# Changing a minibinder against the ORC1 BAH domain

The target is the BAH domain of human origin recognition complex subunit 1.

Target sequence: IHIQIGQFVLIEGDDDENPYVAKLLELFEDDSDPPPKKRARVQWFVRFCEVPACKRHLLGRKPGAQEIFWYDYPACDSNINAETIIGLVRVIPLAPKDVVPTNLKNEKTLFVKLSWNEKKFRPLSSE

Starting binder, the first baseline: ERYRIRFDGETYEAEEADPNFSLTIERSVDPSGIRIVRQTWRADGRSATYESRTPLDELPLRRR

Predicted structure:
Amino acid sequence: IHIQIGQFVLIEGDDDENPYVAKLLELFEDDSDPPPKKRARVQWFVRFCEVPACKRHLLGRKPGAQEIFWYDYPACDSNINAETIIGLVRVIPLAPKDVVPTNLKNEKTLFVKLSWNEKKFRPLSSE
Amino acid sequence: ERYRIRFDGETYEAEEADPNFSLTIERSVDPSGIRIVRQTWRADGRSATYESRTPLDELPLRRR
Repeated sequence: IHIQIGQFVLIEGDDDENPYVAKLLELFEDDSDPPPKKRARVQWFVRFCEVPACKRHLLGRKPGAQEIFWYDYPACDSNINAETIIGLVRVIPLAPKDVVPTNLKNEKTLFVKLSWNEKKFRPLSSE
Repeated sequence: ERYRIRFDGETYEAEEADPNFSLTIERSVDPSGIRIVRQTWRADGRSATYESRTPLDELPLRRR
């Protein structure tokens, strides 16, 4: 696969059907520990199923089938091994007033409207 | 957003979705059961290619 910096990528996880989603921000070499590693810095997103079940009600509506959430958690490790990138995905940001599409014809397109910070869902930008 | 590629002791500032600042990944498993990942990093006309090889029996448990 061919990826440009700033594109959205799928990251290998323990669920082949639901890989992690992130935005590629930086590539860097890490040779602090042998053997040297090729690393990436990313901005994480979470799928609704990654939100703890006891907190999912905080959304206040049903999530869209292709809706994901900007992961706004500063303590989260944003560094990965670049070799775990397994694909590209399209992520479309939505304005607060937009309705999340329910069309499943394009399964490779995801939509982000809100952030999740482990406590609540918030608009992506604060005005 | 600030986008960067850092290799060979140099830091390159990147524009979003610029083909001059990119990563190519090729993944395969050879007949002996070794996963091979080749990566080519590109920044502003420079490139470097890296390869990792990991036996499949050394991969962590895959949960499905």

Every structure and effect described here is predicted; none comes from measurement.

## Ile5Met+Thr11Val+Glu15Pro+Ala17Pro

Is the binder predicted to bind worse than the baseline after these changes?

Result: No, about the same, so they are dropped. Binder Met5 rests against target Ile5 and Leu27 as isoleucine did, while binder Val11 and Pro15 make no lasting contact. Binder Pro17, lacking an amide hydrogen, trades a backbone hydrogen bond with target Ile5 for contact with target Gly6.

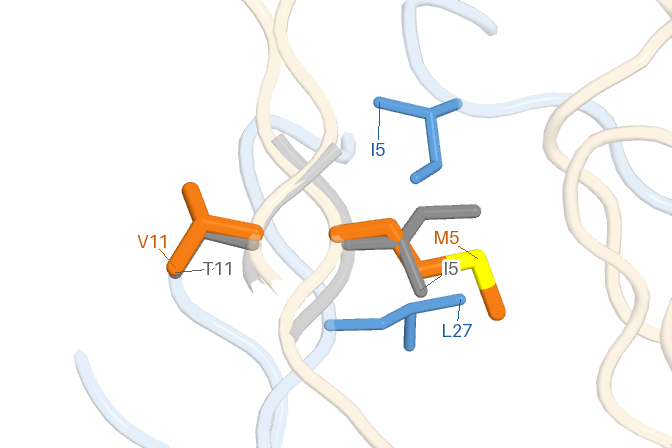
Ile5Met+Thr11Val with target Ile5 and Leu27; old side chains are gray, new ones orange and target residues blue. Each close-up shows one of several predicted models, with close polar atoms joined by dashes; the text counts only contacts that most of the models share.

## Phe7Lys+Ala17Asp+Arg27His+Arg62Lys

Is this candidate a stronger or weaker predicted binder than the baseline?

Result: Far weaker, with no reliable bound arrangement, and it is discarded. In the baseline, binder Phe7 lies against target Glu29, and binder Arg27 forms a salt bridge with target Glu12. Shorter, mostly neutral histidine may be a poor substitute, but its effect is not isolated.

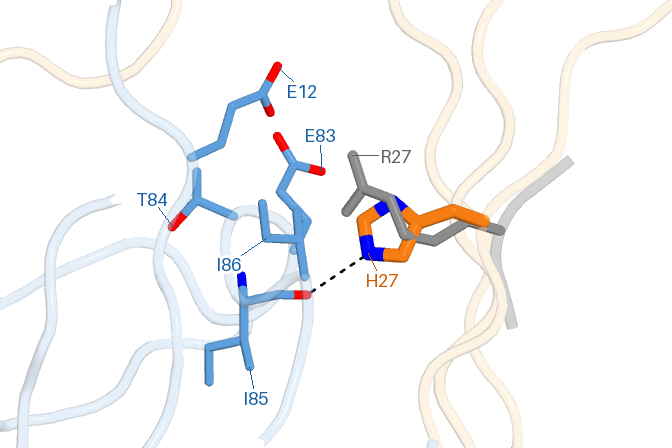
Arg27His with target Glu12, Glu83, Thr84, Ile85 and Ile86.

## Glu15Ala+Phe21Met+Ile25Leu+Trp41Phe

What do these changes do to computed affinity?

Result: They raise it, giving a new baseline. Binder Met21 still meets target Ile5, and binder Phe41 covers target Leu27, Phe28 and Lys38 as tryptophan did. Binder Leu25 adds packing against target Ile1, while binder Ala15 stays clear. The binder's unchanged Gln39 gains a hydrogen bond to the target's Glu83 backbone, perhaps because the smaller ring nearby lets it settle closer.

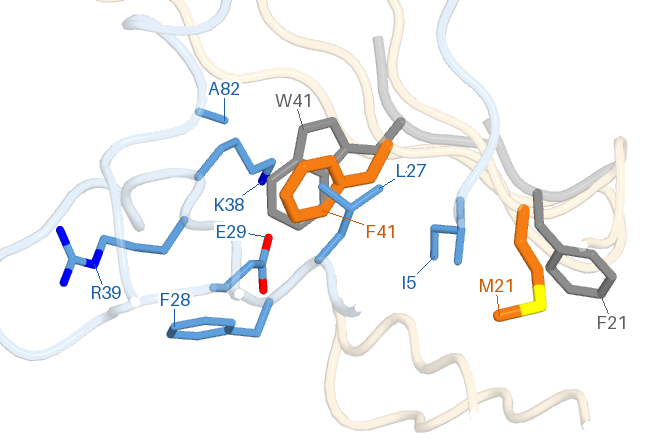
Trp41Phe+Phe21Met with target residues including Ile5, Leu27, Phe28 and Lys38.

## Arg6Val+Asp8His+Ser22Tyr+Arg27Tyr

What is the expected consequence for binding?

Result: Reduced binding, so the baseline stays. Binder positions 6 and 8 lose their backbone hydrogen bonds to target Glu29. Binder Tyr27 still bonds to the target backbone but gives up the salt bridge with target Glu12. New packing of binder Tyr22 against target His2 and Gln4 apparently does not compensate.

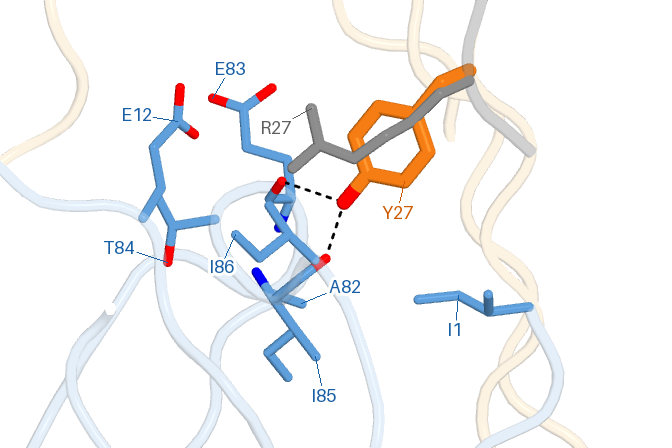
Arg27Tyr with target residues including Glu12, Glu83 and Ile85.

## Tyr3Val+Phe7Tyr+Phe41Val+Tyr50Met

Do these changes bring about stronger predicted binding?

Result: No, it weakens greatly, and this candidate, which cannot be placed confidently, is dropped. Binder Tyr3 previously lay across target Ile5, Gly6, Lys23 and Leu25, while binder Phe41 and Tyr50 both met target Lys38. Removing these rings together probably strips away too much packing surface.

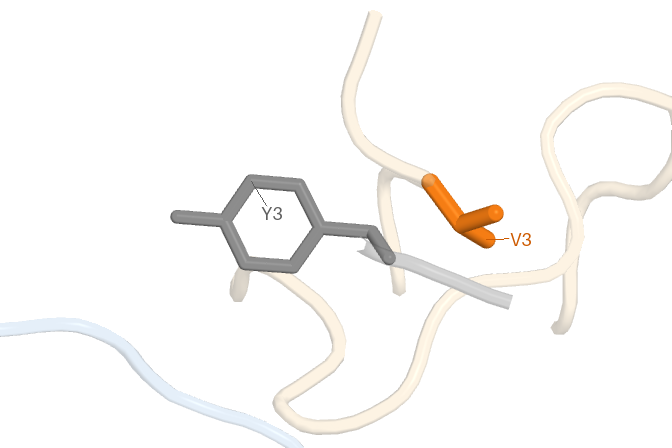
Tyr3Val, with the old binder laid onto the new pose and no target residue near enough to draw.

## Ala17Pro+Tyr50Phe+Leu61Lys+Arg63Gln

Does this candidate bind worse than the baseline in the model?

Result: No, it is predicted to bind better and becomes the baseline. Binder Pro17 meets target Gly6, and binder Phe50 stays against target Pro35, Pro36 and Lys38 without a hydroxyl. In the binder's tail, Lys61 and Gln63 only graze the target, and a salt bridge to target Glu50 disappears. The contacts do not readily explain the gain.

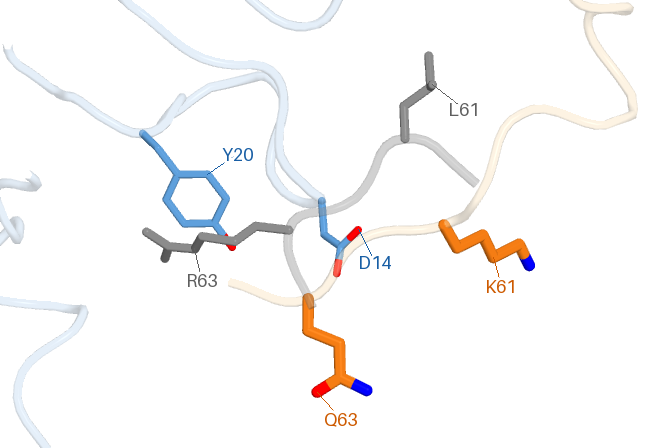
Arg63Gln+Leu61Lys with target Asp14 and Tyr20, the old binder overlaid on the new pose.

## Ile5Leu+Arg35Tyr

Is modelled binding stronger or weaker with this pair?

Result: Much weaker, with no dependable pose, so neither change is kept. Baseline binder Ile5 touches target Leu27, and binder Arg35 pairs with target Glu12. Losing that positive charge is a plausible cause, though leucine's different branching may also matter.

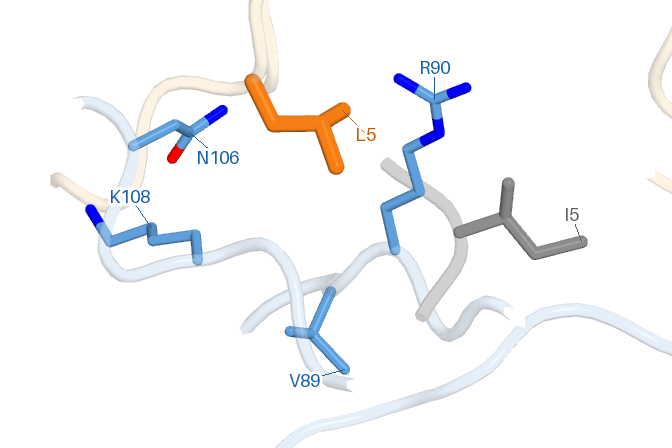
Ile5Leu with target Val89, Arg90, Asn106 and Lys108, the old binder overlaid on the new pose.

## Arg6His+Leu25Phe+Lys61His+Gln63Val

How does predicted affinity respond to these changes?

Result: It falls sharply, and the baseline stands. Binder His6 retains its backbone pairing but loses the salt bridge to target Glu26. Binder Phe25 reaches additional target isoleucines, and binder Val63 settles against target Ile11, Tyr20 and Trp44. More hydrophobic contact evidently does not guarantee a better design.

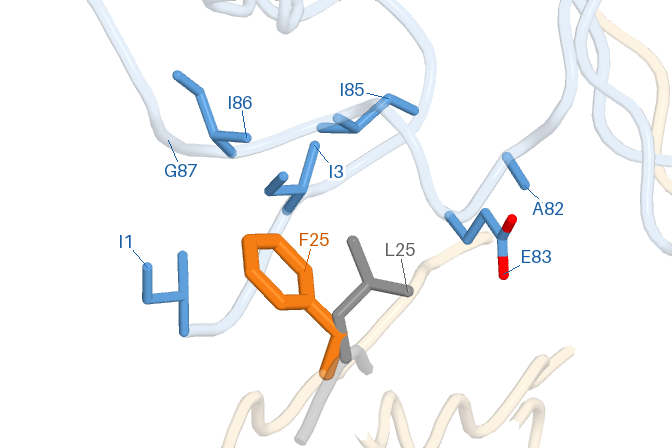
Leu25Phe with target residues including Ile1, Ile3, Ile85 and Ile86.

## Met21Val+Arg27Tyr+Arg62Thr+Arg64Ser

What is the computed effect on binding?

Result: Greatly reduced binding and no trustworthy placement, so the changes are dropped. In the baseline, binder Arg27 hydrogen-bonds to the target backbone at Glu83 and Ile85, and binder Arg62 does so at target Glu12. Removing arginines near this acidic surface may cost both reach and electrostatic attraction.

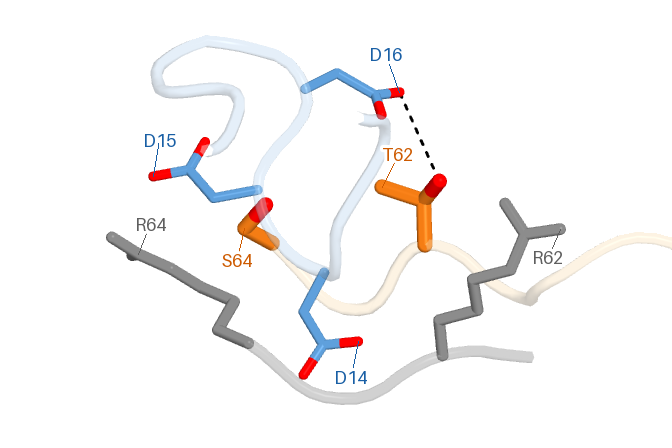
Arg62Thr+Arg64Ser with target Asp14, Asp15 and Asp16, the old binder overlaid on the new pose.

## Ile5Ala+Glu10Val

Is this pair expected to strengthen binding?

Result: Yes, slightly, and it joins the baseline. Binder Ala5 only brushes target Leu27, where isoleucine packed, and binder position 10 has no steady contact either way. Binder Phe41 and Phe50 gain contact with target Glu29 and Lys37, respectively, suggesting a small resettling of the sheet.

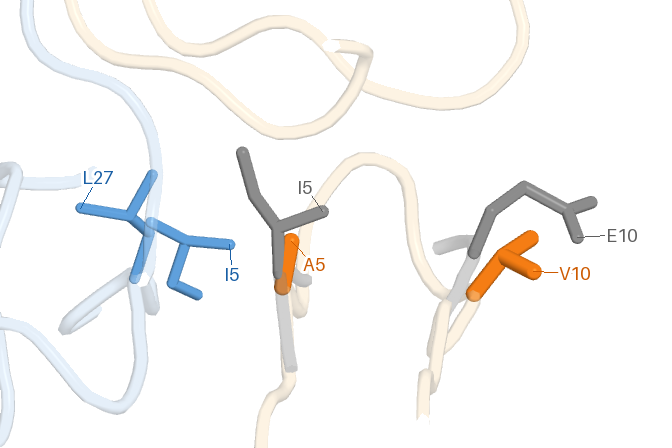
Ile5Ala+Glu10Val with target Ile5 and Leu27.

## Met21Ile+Ala48Arg

Is predicted binding worse after these changes?

Result: No, it is about the same, and the baseline remains. Binder Ile21 preserves methionine's backbone bonding and packing with target Ile5. Binder Arg48 gains a salt bridge to target Glu29 but approaches the positive target Lys38, so attraction and repulsion may cancel.

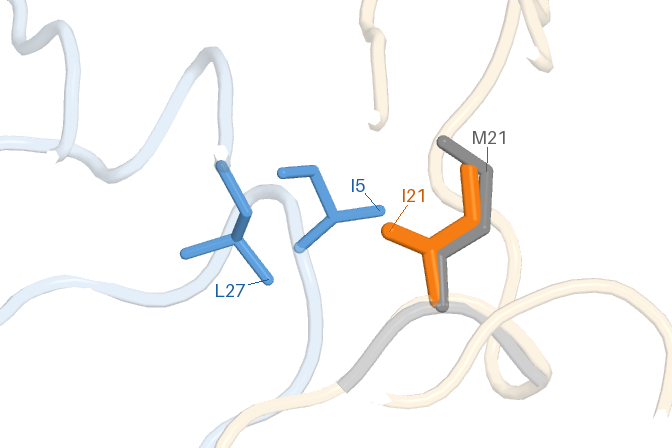
Met21Ile with target Ile5 and Leu27.

## Val29Ile+Ser32Asp+Ser52Val+Pro60Lys

Is this candidate modelled as a stronger or weaker binder?

Result: Weaker, so it is set aside. Binder Val52 replaces serine's hydrogen bond to target Glu83 with nonpolar contact, which may suit a carboxylate poorly. Binder positions 29 and 32 stay off the interface and binder Lys60 merely skims target Asp16, though indirect effects remain possible.

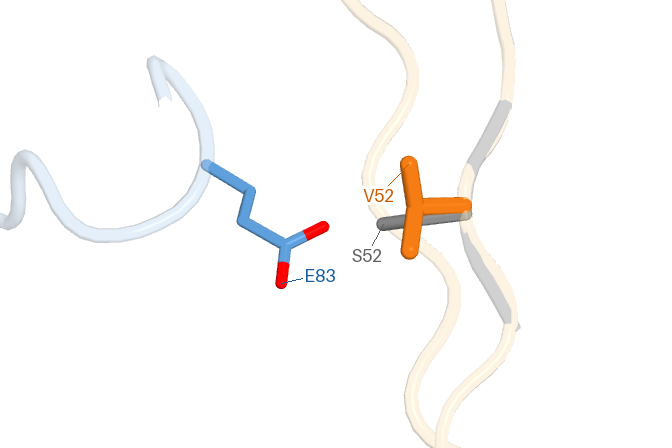
Ser52Val with target Glu83.

## Ala15Glu+Ser28Arg+Ile36Val+Ser52Ala

What happens to computed affinity here?

Result: Nothing meaningful, and the baseline is retained. Binder positions 15, 28 and 36 make no stable target contact. Binder Ala52 also loses the hydrogen bond to target Glu83, so that bond appears dispensable. The previous decline may instead reflect valine's bulk or its accompanying changes.

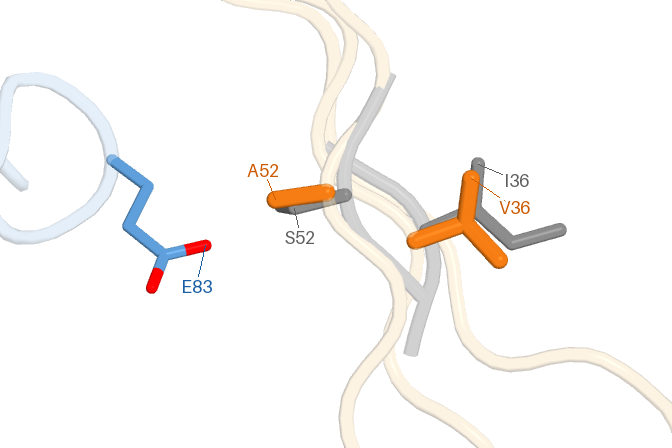
Ser52Ala+Ile36Val with target Glu83.

## Pro19Val+Leu25Val+Pro31Ala+Phe41Trp

What do these changes mean for predicted binding?

Result: Much reduced binding, so none is kept. The shorter binder Val25 no longer reaches target Ile85. Binder Trp41 loses contact with target Glu29, and binder Gln39 loses its bond to the target's Glu83 backbone. Replacing the prolines may also loosen the binder's loops.

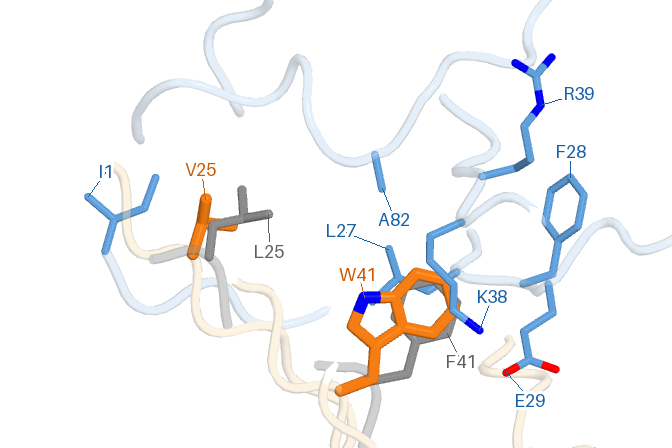
Phe41Trp+Leu25Val with target residues including Ile1, Leu27, Glu29 and Lys38.

## Ala5Val+Met21Phe+Ala48Val+Gln63Pro

Does this candidate achieve stronger modelled binding than the baseline?

Result: No, it is far weaker and is discarded. Binder Val5 gains packing with target Ile5 and Leu27, binder Val48 with target Lys38, and binder Pro63 with target Ile11, Tyr20 and Trp44. Binder Phe21 keeps methionine's contacts. However, binder Phe50 leaves target Pro35 and Lys37, so added bulk may displace the sheet.

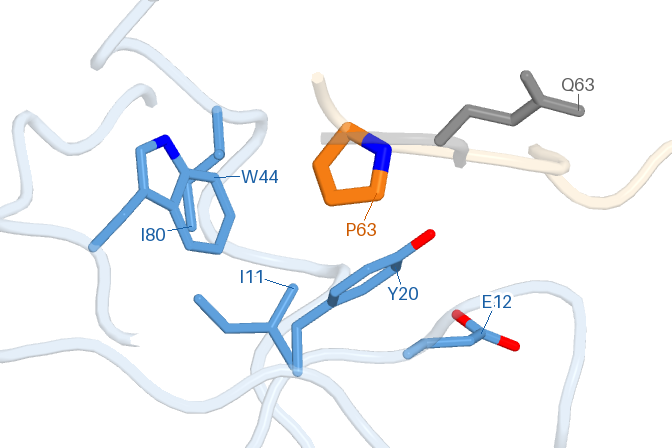
Gln63Pro with target residues including Ile11, Tyr20 and Trp44, the old binder overlaid on the new pose.

## Ser22Trp+Leu23His+Thr49Asp+Lys61Tyr

Is the binder expected to bind worse after these changes?

Result: Yes, far worse, and the baseline holds. Binder Trp22 gains packing with target His2 and Gln4, and binder Tyr61 hydrogen-bonds to target Glu12. Binder His23 keeps leucine's contacts but puts a polar ring against the hydrophobic target Ile3 and Leu27, a possible penalty. Binder Thr24 also loses its hydrogen bond to target His2.

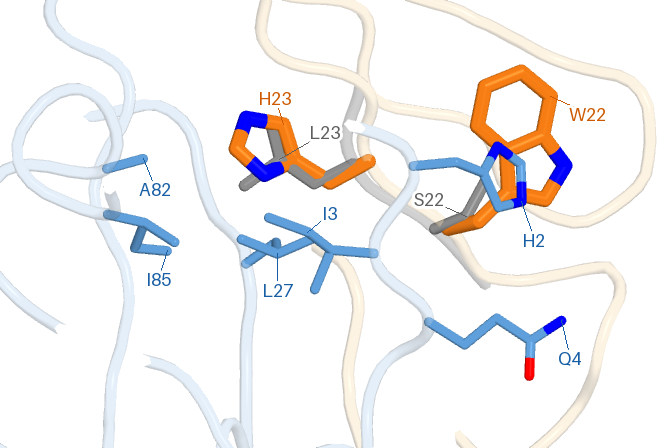
Leu23His+Ser22Trp with target residues including His2, Ile3, Gln4 and Leu27.

## Ala5Ile+Leu25Arg+Phe41Trp+Phe50Tyr

Is this a stronger or weaker predicted binder?

Result: Neither; it is about on par, so the baseline stays. Binder Arg25 still lies against target Ile85 and adds hydrogen bonds to the target backbone at Glu83 and Ile85. These, with binder Ile5's restored packing, may offset the narrower contacts of binder Trp41 and Tyr50.

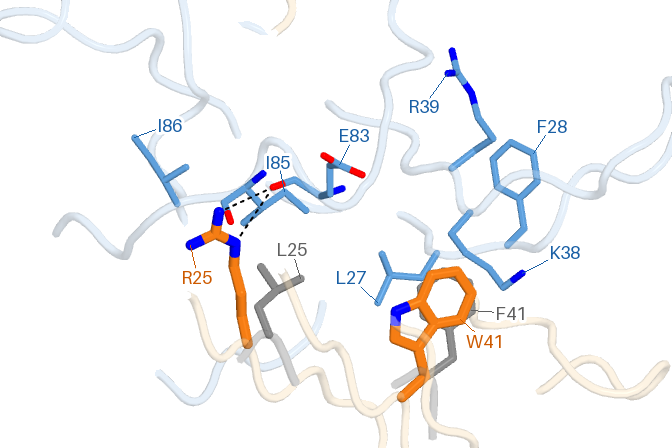
Phe41Trp+Leu25Arg with target residues including Leu27, Lys38, Glu83 and Ile85.

## The resulting design

The best design carries Ile5Ala+Glu10Val+Glu15Ala+Ala17Pro+Phe21Met+Ile25Leu+Trp41Phe+Tyr50Phe+Leu61Lys+Arg63Gln. It has a confidently modelled interface and is predicted to bind far better than the start.

Final sequence: ERYRARFDGVTYEAAEPDPNMSLTLERSVDPSGIRIVRQTFRADGRSATFESRTPLDELPKRQR

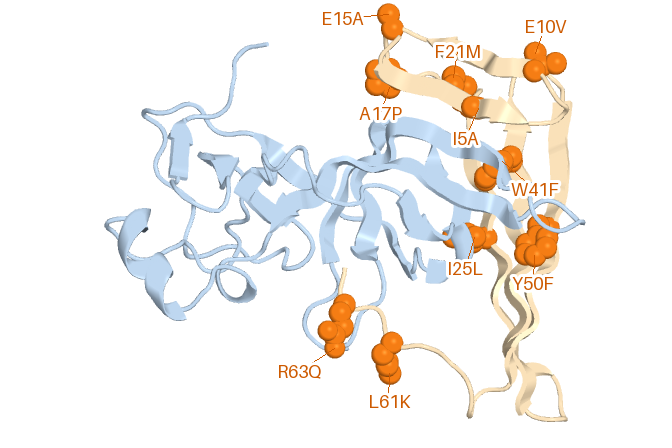
The final complex, with the target pale blue, the binder pale orange and side chains differing from the start as orange spheres.

## What this target wants

The predictions favor backbone pairing along two target stretches: binder Arg4 and Arg6 against target Leu25 to Glu29, and binder Met21, Leu23 and Leu25 against target Ile1 to Ile5. Hydrophobic side chains appear to suit binder positions 21 and 23, while position 25 seems to need enough length to reach target Ile85.

They also favor aromatic rings at binder positions 3, 41 and 50, with phenylalanine at the latter two in the best design. Arginines at binder positions 6, 27 and 35 complement target Glu26 and Glu12, and a small residue at binder position 52 fits beside target Glu83.

Candidates that remove those rings or arginines, or put histidine at binder position 23, fare worse in the predictions, and extra hydrophobic packing from the tail does not rescue a design. Because the changes come in groups, each of these single-position preferences remains an inference.